Engineer: The target is an anti-sigma factor antagonist from Muribaculaceae, possibly just one domain of it: MNVYLTQTGNHFDVAVSGNVDTQTAPEFINAVEPLRVLKNGSICIDCQRMEYISSTGLRAFVILLKTAKANNTTLIIKNLVPTVKELFDITGFSHIFSIE

The starting binder is this nanobody: QVQLVESGGGLVQAGGSLRLSCAASGSDSINDEMGWYRQAPGKQRELVATISNGGIINYADSVKGRFTISRDNAKNTVYLQMNSLKPEDTAVYYCRHTYFGTSYEVRYWGQGTQVTVSS

Co-folded model of the target and the binder:
């Protein structure tokens, strides 16, 4: 699992690759710390290379969304692969996240 | 939250010198690389010079021998000394700070400072 964060102004572009599962979720949470403190900004998470997400990984995304909302920061998820997109749909998270 | 503030740009005659600074706030200078990139009108952003926390330096061929990068880790600041400036060096100069974690990278860009070299 790798995370690449790029900040320009008050915007983060994020790329996530590999698996966000029980073993990697703590590393993911640590890696996205800069996003959690961003106020009045915007975040775009490109999941094109994220192959798998577990329930623990989904919880980490939910925490990030809640924190972004509290900080008046928008969050968009894009390029979910079909199997992960289906997981978001089945769990109802497609209604919580802005997905493109 | 990390912010980068560039300074030291301006207008200078060919053959002159400028010194750019970039101060990083809200970050520690551990496991990082700081550097300078530039973008001339109509061109892609290109590497100028980088320096790691451990002092590993890299220069673009076009600036070797004319530009010197250095850093002050106590001030979390990187400098670019630009000597023998040419009109071709005219560009917006951007500071970049890259932090390296075990399985992640965080890249921060400054807003840029204009350098204009007149003939």
């Amino acid at each position: 699992m790798n995370v690449y964060l790029t900040q320009t102004g008050n915007h983060f572009d994020v790329a996530v690759s590999g698996n966000v599962d029980t073993q990697t979720a703590p590393e993911f949470i640590n890696a996205v710390e800069p996003l959690r403190v961003l106020k009045n900004g915007s975040i775009c998470i490109d999941c094109q290379r994220m192959e798998y997400i577990s329930s623990t990984g989904l919880r980490a995304f939910v925490i990030l969304l809640k924190t972004a909302k509290a900080n008046n920061t928008t969050l968009i998820i894009k390029n979910l692969v079909p199997t992960v997109k289906e997981l978001f749909d089945i769990t109802g998270f497609s209604h919580i996240f802005s997905i493109e | 939250q990390v912010q980068l503030v560039e300074s030291g740009g301006g207008l200078v005659q060919a053959g002159g010198s400028l010194r750019l600074s970039c101060a990083a706030s809200g970050s520690d200078s551990i496991n990082d690389e700081m550097g300078w990139y530039r973008q001339a009108p109509g061109k892609q952003r290109e590497l100028v010079a980088t320096i790691s926390n451990g002092g590993i330096i890299n220069y673009a061929d076009s600036v070797k021998g004319r530009f010197t990068i250095s850093r002050d880790n106590a001030k979390n600041t990187v400098y670019l000394q630009m000597n023998s400036l040419k009109p071709e060096d005219t560009a917006v100069y951007y500071c970049r700070h890259t932090y390296f974690g075990t399985s992640y990278e965080v890249r921060y860009w400054g807003q840029g400072t204009q350098v204009t070299v007149s003939s």

Where does it sit?

Analyst: Its CDR3 runs along the target's N-terminal strand. Binder residues Ser103, Glu105 and Arg107, followed by framework Trp109, form backbone hydrogen bonds with target Val3, Leu5 and Gln7, as neighboring strands do in a β-sheet. Numbering is sequential along each chain, with no antibody scheme. Structures and binding changes alike come from a computer model's assessment of predicted interfaces, not from measurement.

Engineer: Each variant is compared with the template, the best design up to that point. What does the binder mutation E105W do?

Analyst: It is predicted to weaken binding sharply. Glu105 pairs its backbone with target Val3 and Leu5 and rests against Tyr4. With tryptophan there is no reliable pose, perhaps because the bulky indole crowds the paired strands.

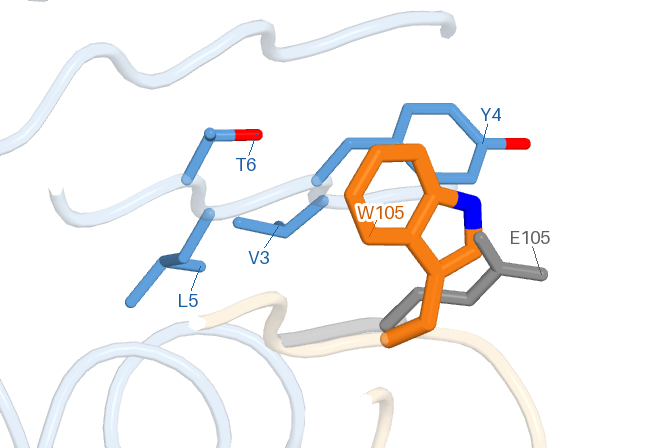
E105W beside target Val3, Tyr4, Leu5 and Thr6, with the old side chain gray, the new one orange and the target's residues blue. In every panel, a dashed line is a polar contact in that particular model; the text counts only contacts that most of the models share.

Engineer: And V106M, one position along?

Analyst: That comes out behind in the prediction. Val106 sits against target Leu5, whereas the methionine variant cannot be placed with confidence. Short, β-branched valine may hold the strand in shape better than a long, flexible chain.

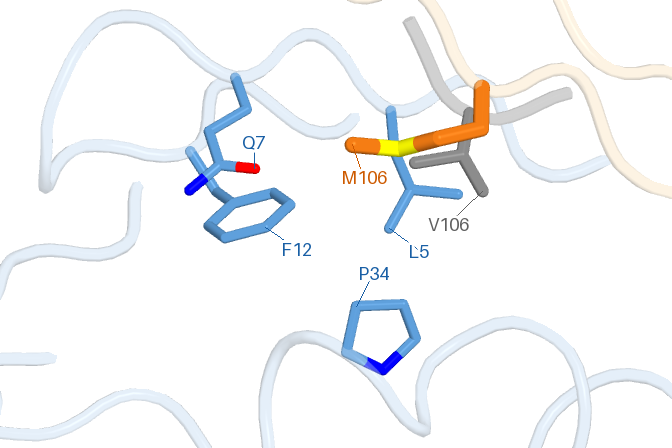
V106M with target Leu5, Gln7, Phe12 and Pro34.

Engineer: How does Y108N fare?

Analyst: The prediction puts it far behind. Tyr108 lies against target Gln7, and with asparagine the binding mode becomes uncertain. A small amide probably cannot replace the ring's broad surface.

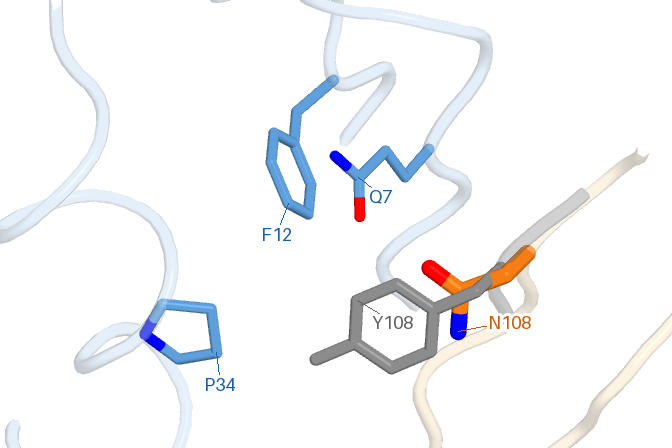
Y108N with target Gln7, Phe12 and Pro34.

Engineer: What about E105V?

Analyst: Predicted binding weakens. Glutamate's strand pairing and contact with target Tyr4 give way to an uncertain pose. Valine generally suits strands, but branching so near the backbone may fit poorly here.

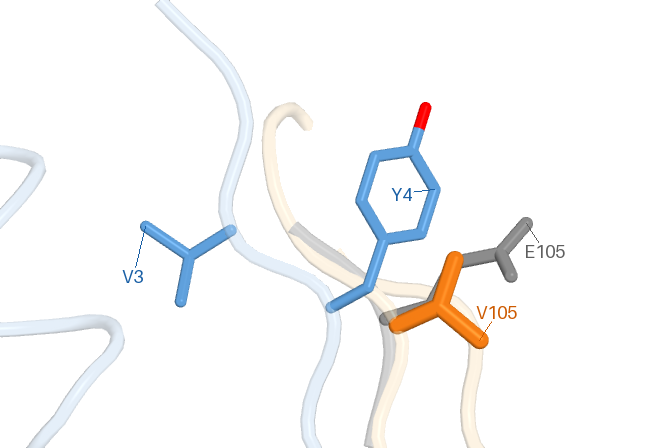
E105V near target Val3 and Tyr4.

Engineer: What happens with S103H?

Analyst: It is predicted to strengthen binding, and it becomes the template. Histidine keeps serine's backbone bond to target Val3 but loses its hydrogen bond to Glu27, on a target helix. The compact, polar ring may suit this end of the strand, though no new contact accounts for the gain.

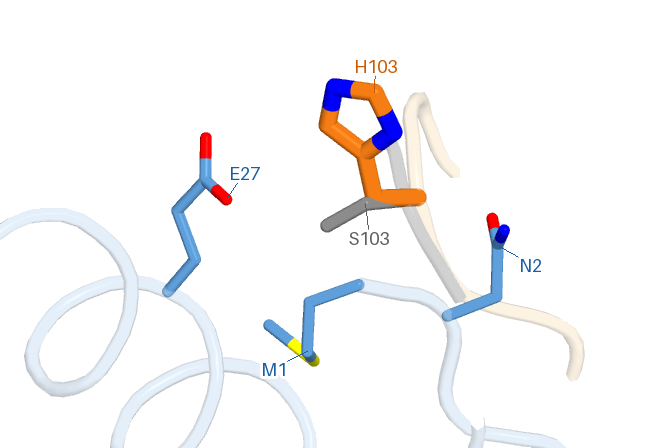
S103H near target Met1, Asn2 and Glu27.

Engineer: With His103 in place, what does R107Y do?

Analyst: This variant comes out ahead in the prediction, so the template now carries both mutations. Like arginine, tyrosine pairs with target Leu5 and Gln7 through its backbone and leans on Thr6. The new contacts are at the binder's N-terminus: Gln1 hydrogen-bonds to target Asn10 and touches Leu38, while Val2 gains a backbone hydrogen bond to Gln7. The ring may help seat the binder so that this segment reaches the target.

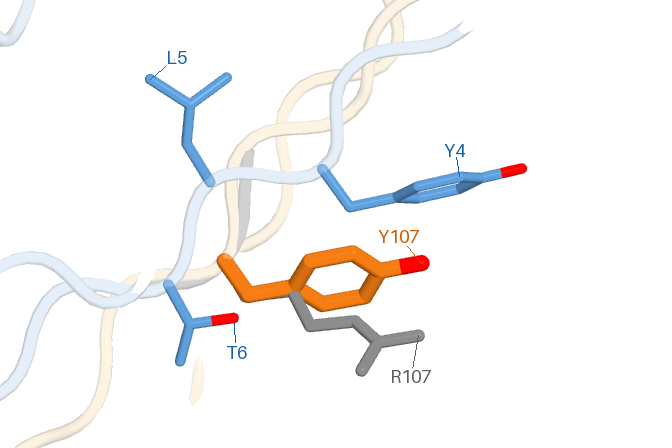
R107Y alongside target Tyr4, Leu5 and Thr6.

Engineer: And H103Y?

Analyst: Binding is expected to be much weaker. Tyrosine retains the backbone bond to target Val3 and adds packing against Met1 and Glu27. The contacts don't explain the drop, but they show that touching more of the target need not help.

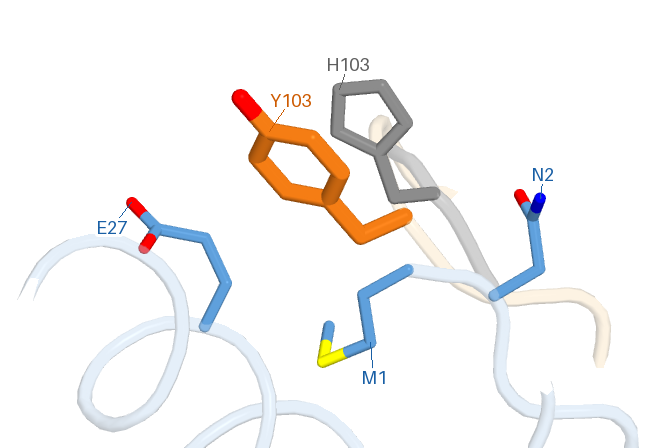
H103Y near target Met1, Asn2 and Glu27.

Engineer: Where does E105M land?

Analyst: Far behind the template in the prediction. Methionine keeps glutamate's backbone bonds to target Val3 and Leu5 and its contact with Tyr4, so the cause is not visible there. A long, nonpolar chain may be a poor match for this spot.

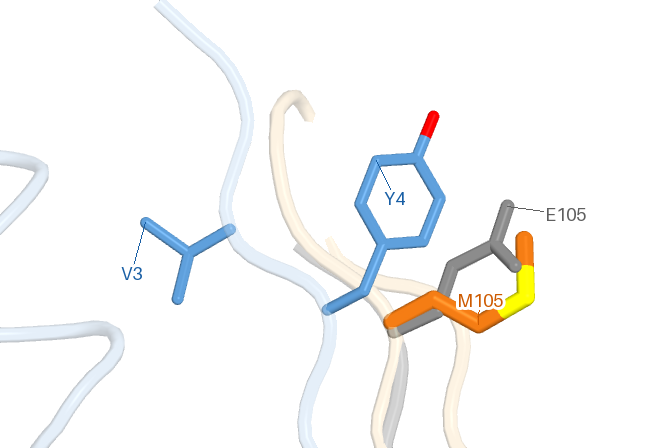
E105M near target Val3 and Tyr4.

Engineer: What does H103G give?

Analyst: It is predicted to weaken binding. The backbone bond to target Val3 survives, but binder Val2 loses its bond to target Gln7. Glycine's flexibility could loosen the way the whole loop sits.

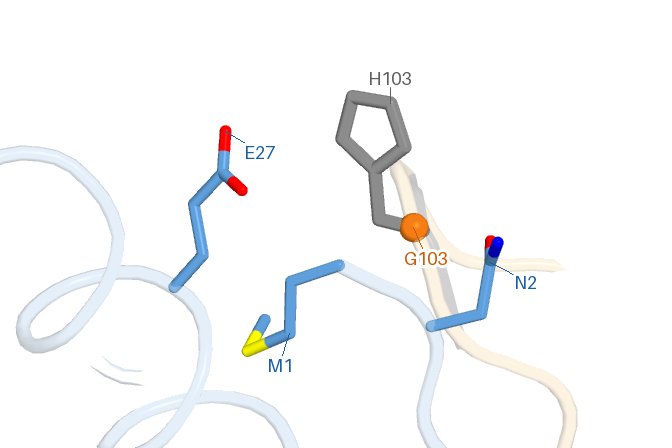
H103G near target Met1, Asn2 and Glu27.

Engineer: And H103M at the same position?

Analyst: Methionine comes out behind in the prediction. It holds the bond to target Val3 and adds packing against Met1 and Glu27, while binder Gln1 loses its hydrogen bond to target Asn10. As with tyrosine, reaching those neighbors may not be enough without histidine's particular shape and polarity.

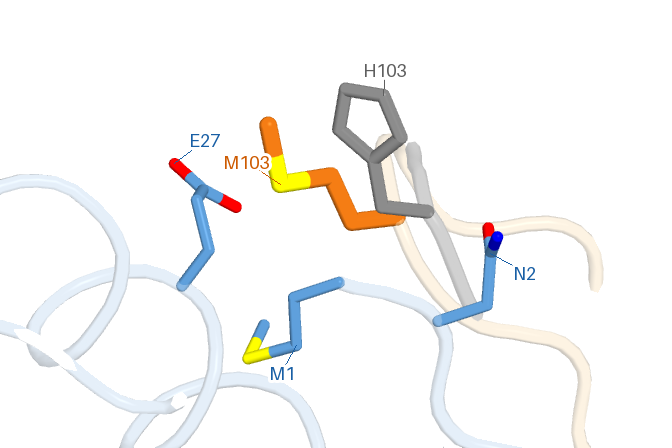
H103M near target Met1, Asn2 and Glu27.

Engineer: How about Y104K?

Analyst: The model predicts a large loss of binding. Tyr104 bridges target Val3 on the strand and Ala31 on a helix, and the lysine variant has no dependable pose. That nonpolar patch probably suits a ring much better than a charged chain.

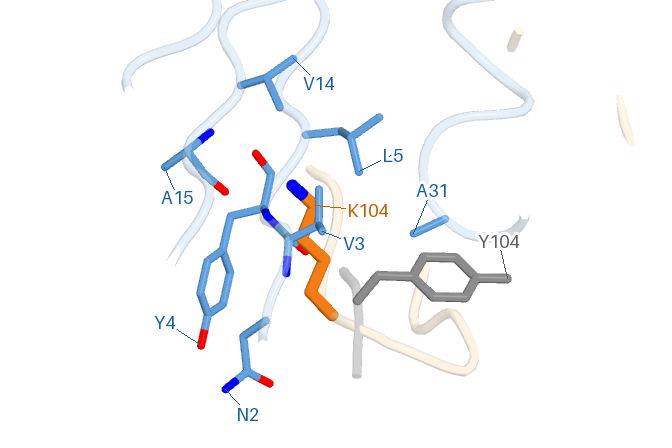
Y104K laid onto the earlier design's pose, with target residues including Val3, Leu5 and Ala31.

Engineer: What is the effect of Y108F?

Analyst: It falls far behind in the prediction. Phenylalanine still rests on target Gln7 and also reaches Phe12, but binder Val2 loses its bond to Gln7. Only the hydroxyl is removed, which suggests that group matters, although the template shows no steady hydrogen bond from it to the target.

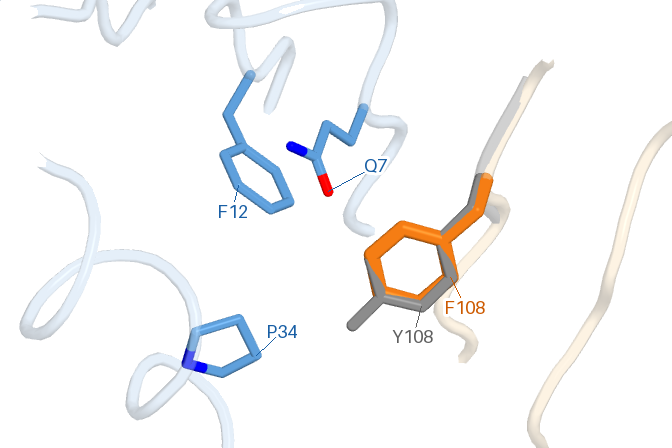
Y108F with target Gln7, Phe12 and Pro34.

Engineer: And Y108L?

Analyst: Leucine is predicted to weaken binding greatly. Where tyrosine lies against target Gln7, this variant settles into no clear arrangement. Hydrophobicity alone seems insufficient here.

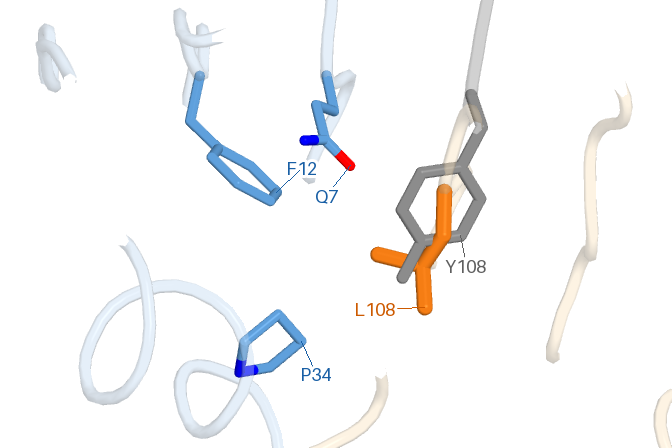
Y108L with target Gln7, Phe12 and Pro34.

Engineer: What about its isomer, with Y108I?

Analyst: That comes out behind in the prediction, though by less. Isoleucine keeps the contact with target Gln7, and binder His103 now touches target Glu27. Its β-branching may support the strand better than leucine does, without replacing tyrosine's ring and hydroxyl.

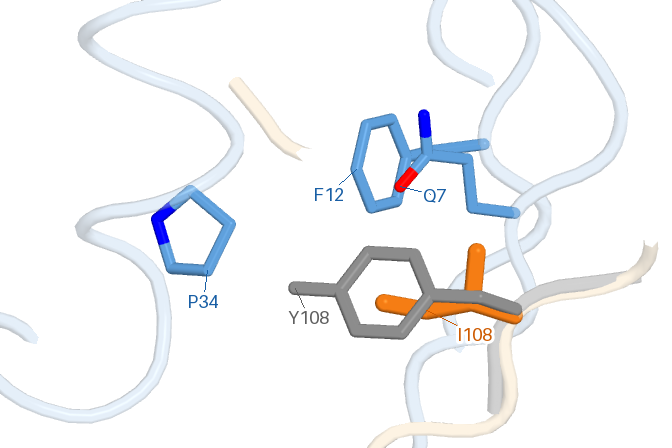
Y108I with target Gln7, Phe12 and Pro34.

Engineer: How does V106P compare?

Analyst: Predicted binding drops steeply. Valine's contact with target Leu5 gives way to an unresolved pose. Proline restricts the backbone and lacks an amide hydrogen, so it probably distorts the strand between binder residues 105 and 107, which both pair with the target.

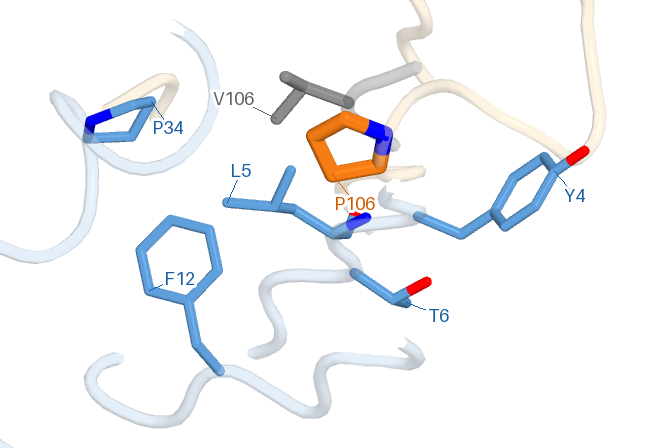
V106P laid onto the earlier design's pose, with target Tyr4, Leu5, Thr6, Phe12 and Pro34.

Engineer: What does Y107T do?

Analyst: It is predicted to weaken binding. Threonine keeps the backbone bonds to target Leu5 and Gln7 and the contact with Thr6. However, the contacts that binder Gln1 and Val2 gained with tyrosine all disappear. With arginine lacking them too, this supports the idea that the ring helps position the binder's N-terminus.

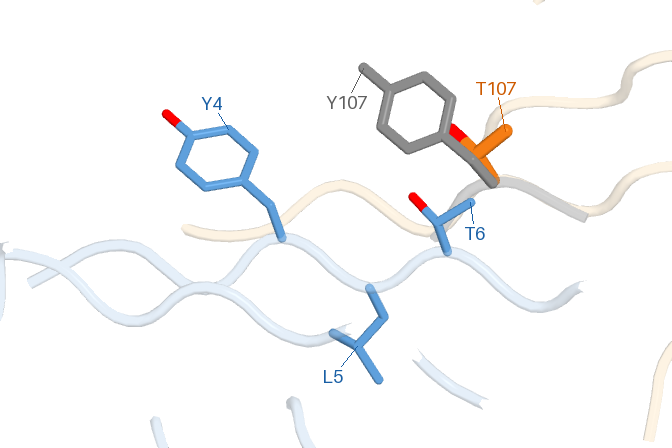
Y107T alongside target Tyr4, Leu5 and Thr6.

Engineer: And H103K?

Analyst: The prediction leaves it far behind. Lysine keeps histidine's backbone bond to target Val3 and forms no steady salt bridge with nearby Glu27. The contacts leave the loss unexplained, but an opposite charge nearby is evidently no guarantee of a gain.

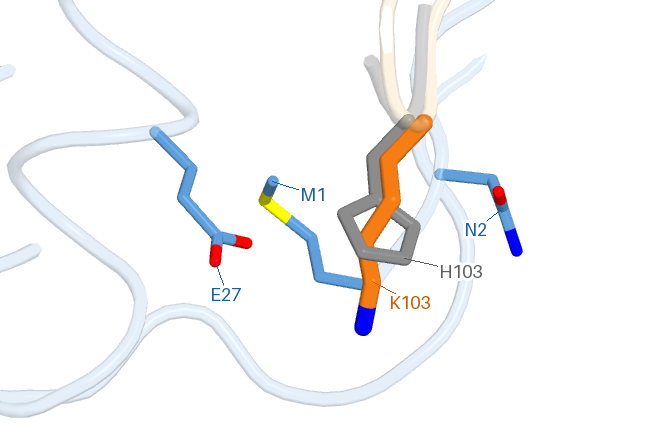
H103K near target Met1, Asn2 and Glu27.

Engineer: How does E105A come out?

Analyst: About level in the prediction, so the template keeps glutamate. Alanine preserves the backbone bonds to target Val3 and Leu5 and still touches Tyr4. The charge therefore looks dispensable. This position seems to contribute mainly its backbone, with tryptophan, valine and methionine adding bulk of an unsuitable kind.

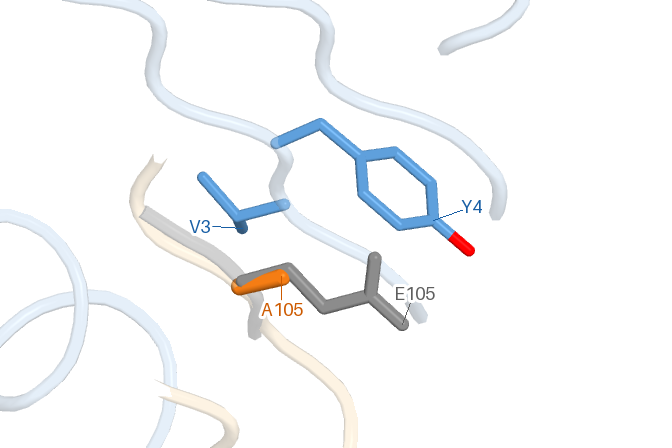
E105A near target Val3 and Tyr4.

Engineer: What about N31P, in the binder's CDR1?

Analyst: It is predicted to strengthen binding and joins the template. Neither asparagine nor proline is in steady contact with the target, yet binder His103 now packs against target Glu27, and Tyr108 against Phe12. Proline may stiffen CDR1 and indirectly settle CDR3. Both contacts also appear in variants that fall behind, so neither explains the gain by itself.

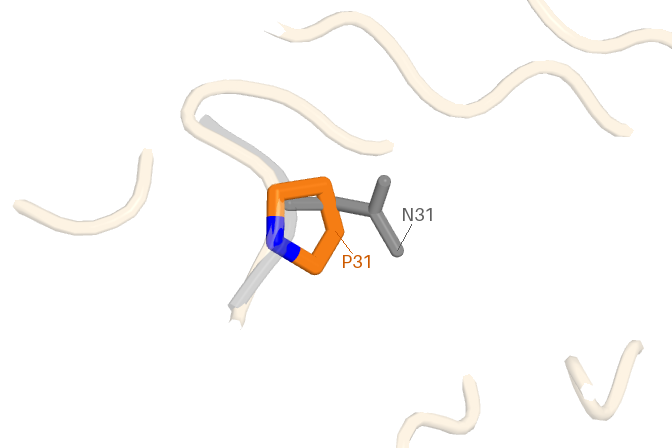
N31P, with no target residue close enough to be drawn.

Engineer: Which design is best overall?

Analyst: The one carrying N31P+S103H+R107Y, which is far ahead of the start in predicted binding and has a confidently modelled interface: QVQLVESGGGLVQAGGSLRLSCAASGSDSIPDEMGWYRQAPGKQRELVATISNGGIINYADSVKGRFTISRDNAKNTVYLQMNSLKPEDTAVYYCRHTYFGTHYEVYYWGQGTQVTVSS

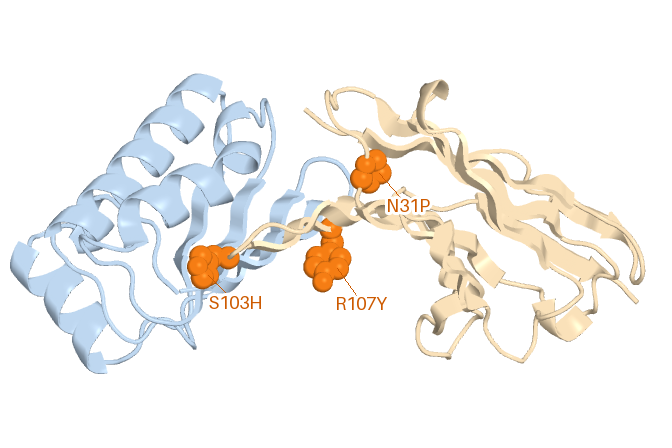
The whole final complex, target pale blue and binder pale orange, with side chains that differ from the start as orange spheres.

Engineer: So what does this target want from a binder?

Analyst: The predictions favor a CDR3 strand paired with target Val3, Leu5 and Gln7 through the backbones of binder positions 103, 105, 107 and 109. At 103 they prefer histidine, which in the final model also hydrogen-bonds to the backbone of target Met1. They favor tyrosine at 104 over target Val3 and Ala31, valine at 106 against Leu5, tyrosine at 107 against Thr6, and tyrosine, hydroxyl included, at 108 against Gln7 and Phe12. Position 105 accepts glutamate or alanine.

Beyond CDR3, they favor proline at binder position 31 and an N-terminus that reaches the target, with the binder's first three residues meeting target Leu38, Lys39, Gln7 and Asn10. They disfavor large hydrophobic or β-branched side chains at 105, proline or methionine at 106, lysine at 104, and glycine or longer side chains in place of His103. Extra contacts alone are a poor guide, since several variants gain them and still lose predicted binding.